Nanobody variants against a bacterial methylated-DNA--protein-cysteine methyltransferase

Target, methylated-DNA--protein-cysteine methyltransferase: MSEFFQQVYDIAAAIPYGTVVSYGQIARLLGSPRSARMVGWAMAKCPEGLPWHRVIKNDGTISSGVMADLCRELLEAEGVCFLPDGRVDMEEFRWEGW

Starting nanobody, numbered sequentially along the chain: EVQLVESGGGLVQPGGSLRLSCAASRFTSSIRNMYWVRQAPGKGLEWVSEISVRSGETKYPDSVKGRFTISRDNAKNTLYLQMNSLRPEDTAVYYCAAHEAYYDPSGRRRHRSYRGQGTLVTVSS

A model of the two together, with the target as the first chain:
């Protein structure tokens, strides 16, 4: 497992309950602001037990795929609200980081 | 609004120990988590510990697990980081941070982050 992927997972593990962050935000926190695509690759391989559902696109779109319904369910269980168009209300639920 | 002030940084030899403190003023019941994060020269932020304010549960990344201990003194609203078996790669500015979650008067959920100005830890022979 690469050092970069592990750094992504360490950030993901620290995202507070009931909040979300974008791939680009994680890249900026790590000091690698152009690496959002690599953050996405790391999250696609996210280890079991991490809050993968809290990492989403910058505009509030949850990533599509076989787990999209589960992502929404987990976020709603944490009290995260979705706009009528299916995006997370980022104004209310974005964690700004440290 | 919460204010965080770190102290206790300094120069220490490899294998040594150091205890950082973070004084929190205007601490509120809406603070959910507190953290230590660090930034080595030329690098991004690295989370190194977390404590849940309500439950007291602690979490650490593998890089510091077993060497670092986060704790709180609830009576003084002070957060600590005990760092043992220090290595040169632990050299960084260490920041105390907090996450607040509350409902505003209109019923909307709000989140705030706080971070102090940091304290420098240098691990060198």
């Amino acid at each position: 497992m690469s050092e970069f992927f592990q750094q992504v997972y360490d950030i993901a593990a620290a995202i507070p309950y009931g909040t979300v962050v974008s791939y680009g935000q994680i890249a900026r926190l790590l000091g690698s602001p152009r690496s959002a695509r690599m953050v996405g690759w790391a999250m696609a391989k996210c280890p079991e037990g991490l809050p993968w559902h809290r990492v989403i696109k910058n505009d509030g779109t949850i990533s599509s795929g076989v787990m999209a319904d589960l992502c929404r369910e987990l976020l709603e269980a944490e009290g995260v609200c979705f706009l009528p168009d299916g995006r997370v209300d980022m104004e209310e639920f974005r964690w700004e980081g440290w | 609004e919460v204010q965080l002030v770190e102290s206790g940084g300094g120069l220490v030899q490899p294998g040594g120990s150091l205890r950082l403190s973070c004084a929190a003023s205007r601490f509120t019941s809406s603070i959910r988590n507190m953290y230590w994060v660090r930034q080595a020269p030329g690098k991004g932020l690295e989370w190194v510990s977390e404590i849940s304010v309500r439950s007291g549960e602690t979490k650490y990344p593998d890089s510091v697990k077993g060497r670092f201990t986060i704790s709180r003194d609830n009576a003084k609203n002070t957060l600590y980081l005990q760092m043992n078996s220090l290595r040169p790669e632990d050299t960084a500015v260490y920041y105390c941070a907090a996450h607040e979650a509350y409902y505003d008067p209109s019923g909307r959920r709000r989140h705030r982050s706080y971070r102090g100005q940091g304290t420098l830890v240098t691990v060198s022979s």

All structures and binding effects here are computed, and would need experiments to confirm them.

Candidate 1. Binder Glu50, in CDR2, grazes target Ala13 and Ala14. Would you keep the Glu50Tyr variant or drop it? Result: Drop it; predicted binding suffers badly. No reliable pose emerges, perhaps because a ring cannot fit against this target helix.

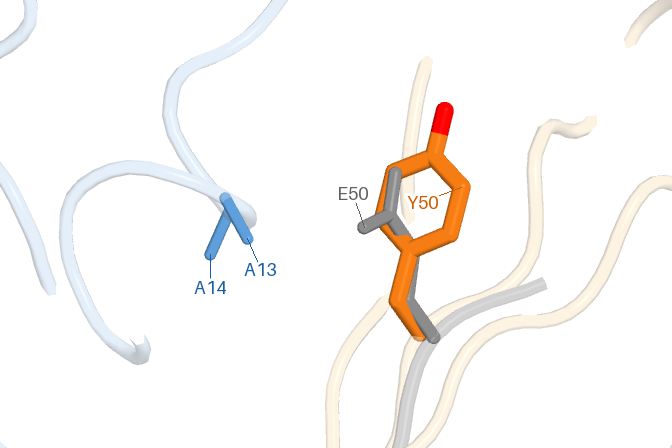
Glu50Tyr, with the old side chain gray, the new one orange, and target Ala13 and Ala14 blue. These views use one predicted model apiece and draw its polar contacts as dashes; the discussion ignores those that don't recur across predictions.

Candidate 2. Is binding worse or better with Glu50Trp, at the same spot beside target Ala13 and Ala14? Result: Much worse, by prediction. The binder again finds no convincing placement, which suggests too little room for aromatics.

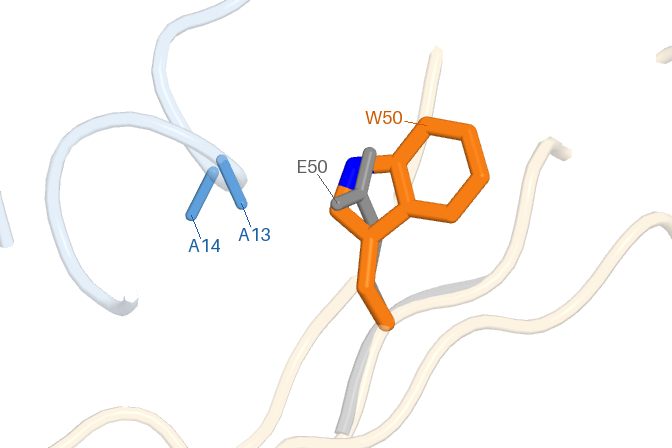
Glu50Trp laid onto the parent's pose, by target Ala13 and Ala14.

Candidate 3. Binder Lys59, in CDR2, hydrogen-bonds to the backbone of target Ala13. Does the Lys59Val variant gain or lose affinity? Result: It loses predicted affinity. Valine lies against target Tyr17 in a shifted pose, and binder Tyr35 and Val37 leave target Trp98. Valine's side chain cannot make the hydrogen bond, which may have helped align the binder.

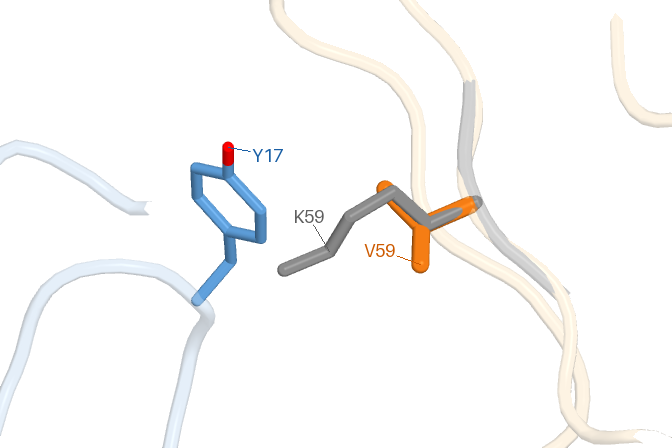
Lys59Val by target Tyr17, with the parent laid onto the new pose.

Candidate 4. Binder Ser113, in CDR3, hydrogen-bonds to target Trp95 and the backbone of target Gly97. Which direction does affinity move with Ser113Ile? Result: Sharply downward, in the prediction. No dependable pose remains, plausibly because isoleucine adds bulk while removing the bonding hydroxyl.

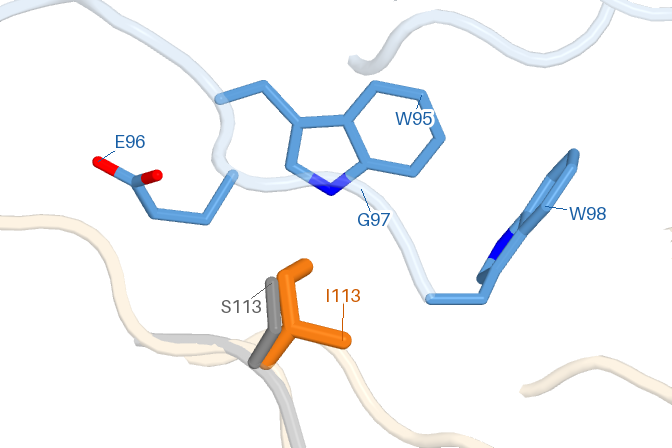
Ser113Ile laid onto the parent's pose, by target Trp95 through Trp98.

Candidate 5. Binder Ala97, at the start of CDR3, just brushes target Trp98. Would you keep Ala97Val or drop it? Result: Drop it; modelled binding suffers. Valine makes no lasting target contact, and the pose shifts, separating binder Tyr35 and Val37 from target Trp98. The branched side chain may crowd the tryptophan's resting place.

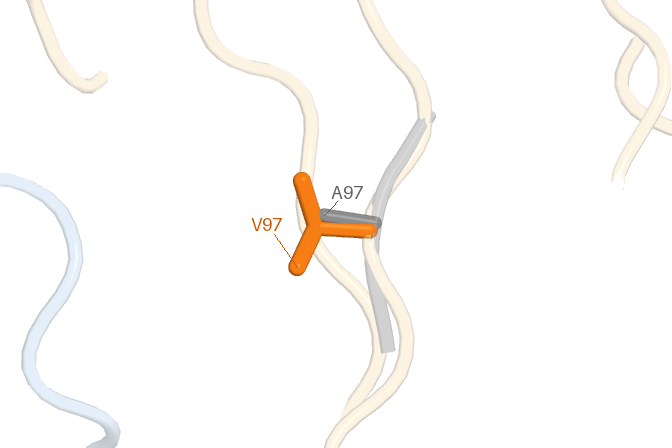
Ala97Val, with the parent laid onto the new pose.

Candidate 6. Binder Ser113 still bonds to target Trp95 and Gly97. Is binding worse or better with Ser113Thr? Result: Better, by prediction, and this becomes the parent sequence. Threonine keeps the bond to target Trp95, trades the Gly97 bond for one from its own backbone to Glu96, and rests against Trp98. Unlike isoleucine, it probably adds packing without sacrificing the hydroxyl.

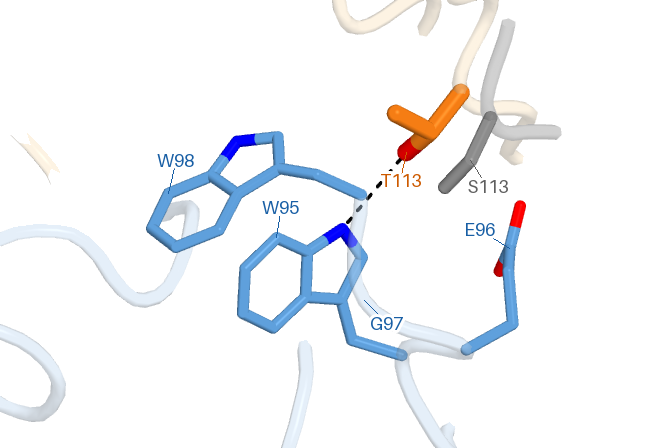
Ser113Thr by target Trp95, Glu96, Gly97 and Trp98.

Candidate 7. Binder Glu50 remains in light contact with target Ala13 and Ala14. Does the new parent sequence gain or lose affinity with Glu50Trp? Result: It loses predicted affinity heavily. There is no trustworthy pose, so the change at position 113 apparently does nothing to accommodate a ring here.

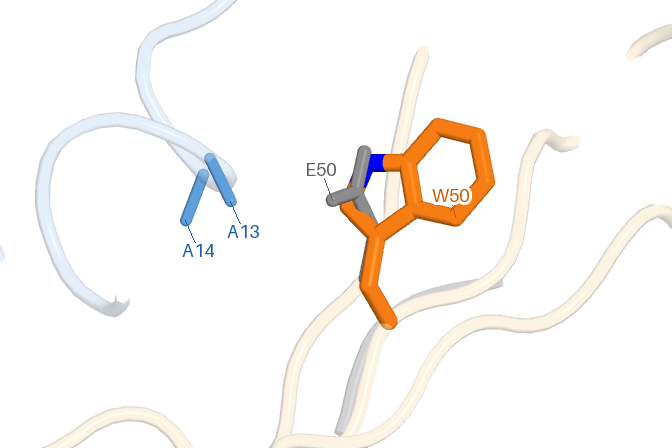
Glu50Trp laid onto the Thr113 parent's pose, by target Ala13 and Ala14.

Candidate 8. Binder Arg112, in CDR3, only skims target Glu96. Which direction does affinity move with Arg112Tyr? Result: Steeply downward, as computed. The complex cannot be modelled with confidence. Losing a positive charge near an acidic residue may matter, but so faint a contact does not explain the size of the drop.

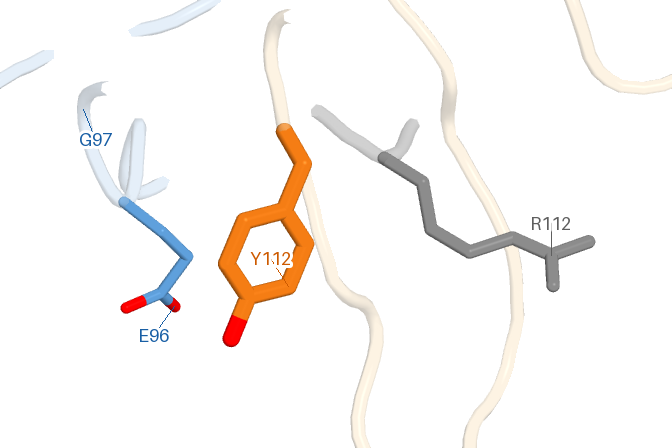
Arg112Tyr by target Glu96 and Gly97.

Candidate 9. Binder Tyr103, in CDR3, has no persistent contact with the target. Would you keep Tyr103Phe or drop it? Result: Either way; predicted binding hardly shifts, and the parent sequence retains tyrosine. Phenylalanine also fails to engage the target, so the hydroxyl seems to matter little.

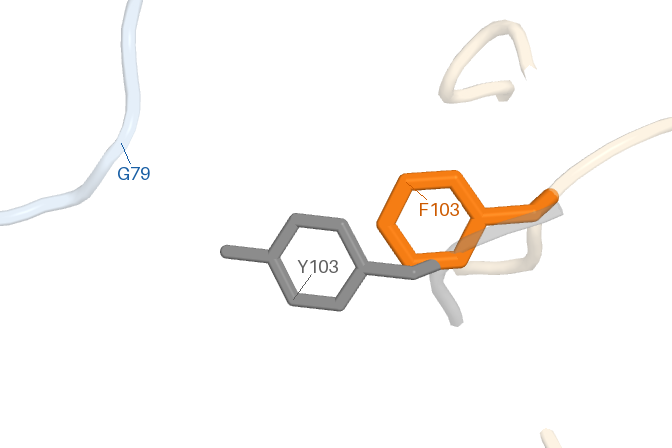
Tyr103Phe by target Gly79.

Candidate 10. Binder Arg108, in CDR3, lies against target Glu92 and forms a salt bridge with it. Is binding worse or better with Arg108Phe? Result: Far worse, by prediction. Phenylalanine still touches Glu92 but cannot pair with its charge, which points to the salt bridge as the valuable part.

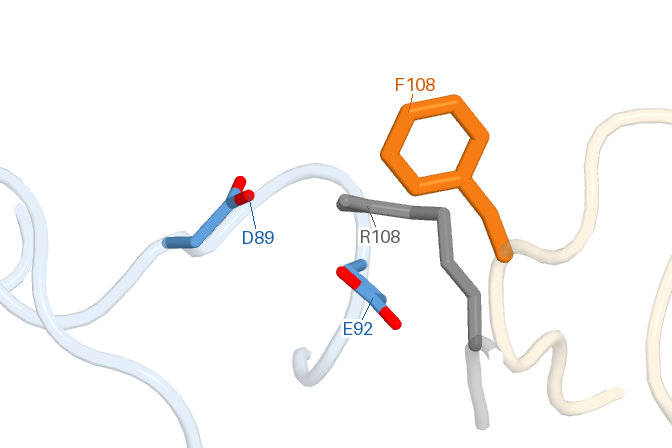
Arg108Phe by target Asp89 and Glu92.

Candidate 11. Binder His99, in CDR3, sits against target Pro16. Does the His99Phe variant gain or lose affinity? Result: It gains predicted affinity, and the mutation joins Ser113Thr in the parent sequence. Phenylalanine keeps the Pro16 contact and also reaches target Thr19 and Trp95. A slightly larger, nonpolar ring probably suits this largely hydrophobic patch.

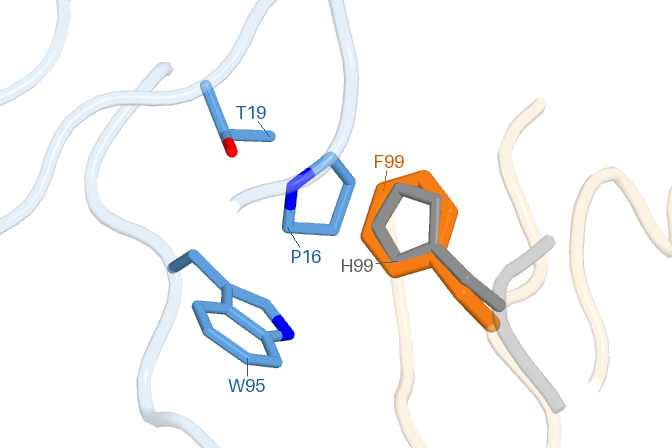
His99Phe by target Pro16, Thr19 and Trp95.

Candidate 12. Binder His111, in CDR3, contacts target Thr19, Phe93 and Trp95 and hydrogen-bonds to the backbone of target Arg94. Which direction does affinity move with His111Asn? Result: Upward, as computed, and the mutation is carried forward. Asparagine keeps the Arg94 bond and the Trp95 contact, while binder Arg108 and Arg110 gain salt bridges to target Glu91. A smaller polar residue may let the loop settle against this acidic stretch.

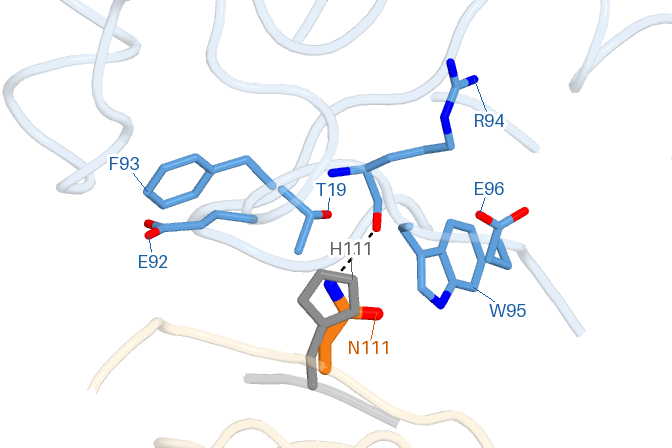
His111Asn by target Thr19 and Glu92 through Glu96.

Candidate 13. Binder Asn111 now bonds to the backbone of target Arg94 and touches Trp95. Would you keep Asn111Leu or drop it? Result: Drop it; predicted binding suffers. Leucine nestles against target Thr19, Phe93 and Arg94 without the hydrogen bond, and binder Arg110 lets go of target Glu91. The two residues are similar in size, so polarity appears to count.

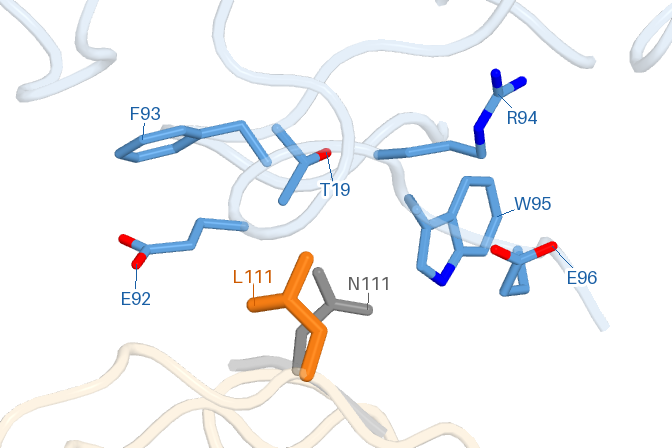
Asn111Leu by target Thr19 and Glu92 through Glu96.

Candidate 14. Binder Tyr35, in CDR1, leans on target Trp98. Is binding worse or better with Tyr35Leu? Result: Much worse, in the prediction. The binder's placement becomes uncertain, perhaps because leucine cannot replace the broad ring that helps enclose the tryptophan.

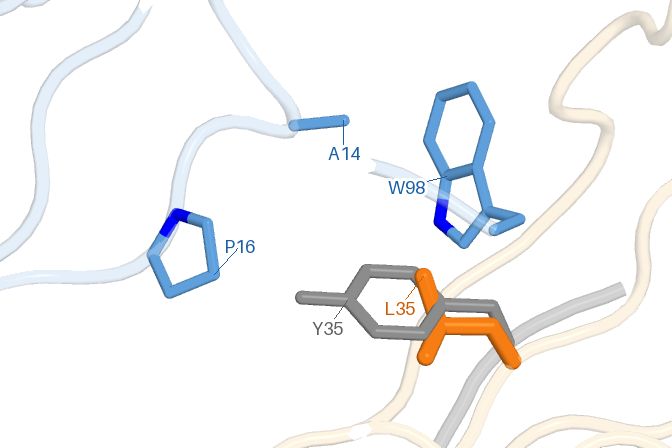
Tyr35Leu by target Ala14, Pro16 and Trp98.

Candidate 15. In the parent sequence, Asn111 engages target Arg94 and Trp95. Does the Asn111Tyr variant gain or lose affinity? Result: It loses a great deal of predicted affinity. No credible pose is found. Tyrosine is probably too large for a site that prefers asparagine even to histidine.

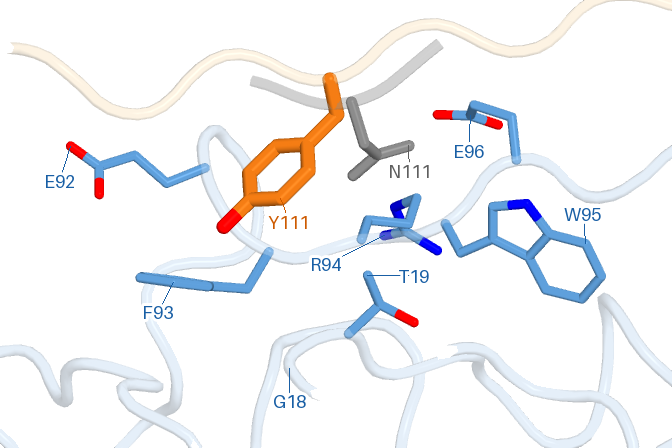
Asn111Tyr laid onto the parent's pose, by target Gly18, Thr19 and Glu92 through Glu96.

Candidate 16. Binder Asn111 offers its amide to the backbone of target Arg94 while touching Trp95. Which direction does affinity move with Asn111Gln? Result: Downward, by prediction. Glutamine keeps the hydrogen bond but loses the Trp95 contact, and binder Arg108 loses its salt bridge to target Glu91. One extra methylene may be enough to displace the loop.

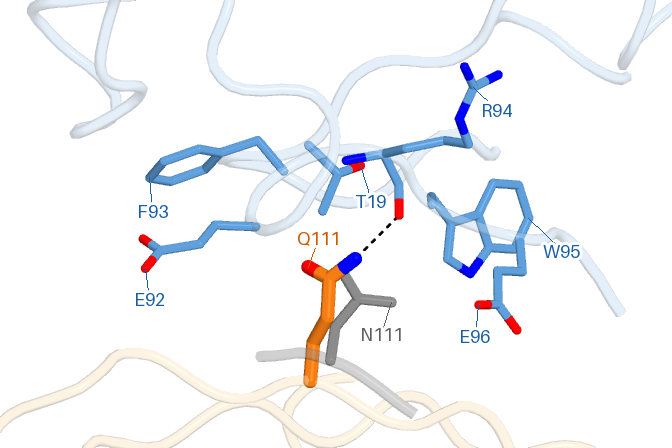
Asn111Gln by target Thr19 and Glu92 through Glu96.

The best design is candidate 12, carrying His99Phe + His111Asn + Ser113Thr. It is predicted to bind far better than the starting nanobody, with a confidently modelled interface.

Its sequence: EVQLVESGGGLVQPGGSLRLSCAASRFTSSIRNMYWVRQAPGKGLEWVSEISVRSGETKYPDSVKGRFTISRDNAKNTLYLQMNSLRPEDTAVYYCAAFEAYYDPSGRRRNRTYRGQGTLVTVSS

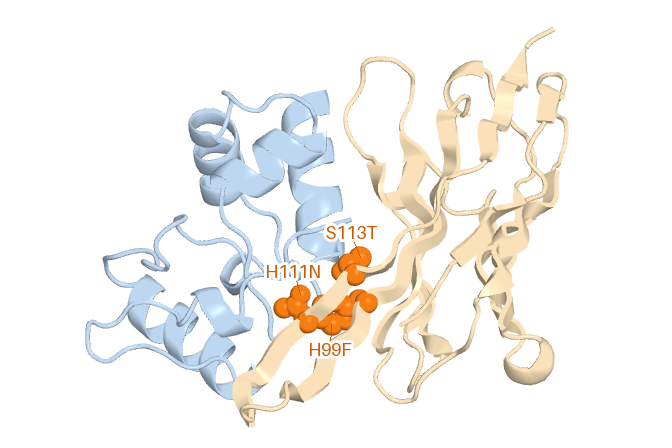
The final complex, with the target pale blue, the binder pale orange and the side chains that differ from the start as orange spheres.

What does this target want from a binder? The predictions favor a snug enclosure for target Trp98, built from binder Tyr35, Val37, Leu45, Trp47, Thr113 and Arg115. Binder Trp47 also covers target Asp10 and Ala14, while binder Gly44 and Leu45 bond backbone to backbone with target Leu30 and Leu29, respectively.

In CDR3, they favor a nonpolar ring at 99 against target Pro16, Thr19 and Trp95, a short amide at 111 for the backbone of target Arg94, and threonine at 113 to bond with target Trp95 while packing beside Trp98. Arginines at binder positions 108 and 110 complement the acidic patch of target Asp89, Glu91 and Glu92.

The predictions disfavor large aromatics at binder position 50, leucine at 35, valine at 59 or 97, isoleucine at 113, and aromatic replacements for Arg108 or Arg112. At 111, every side chain tried that is longer or less polar than asparagine is predicted to bind less well.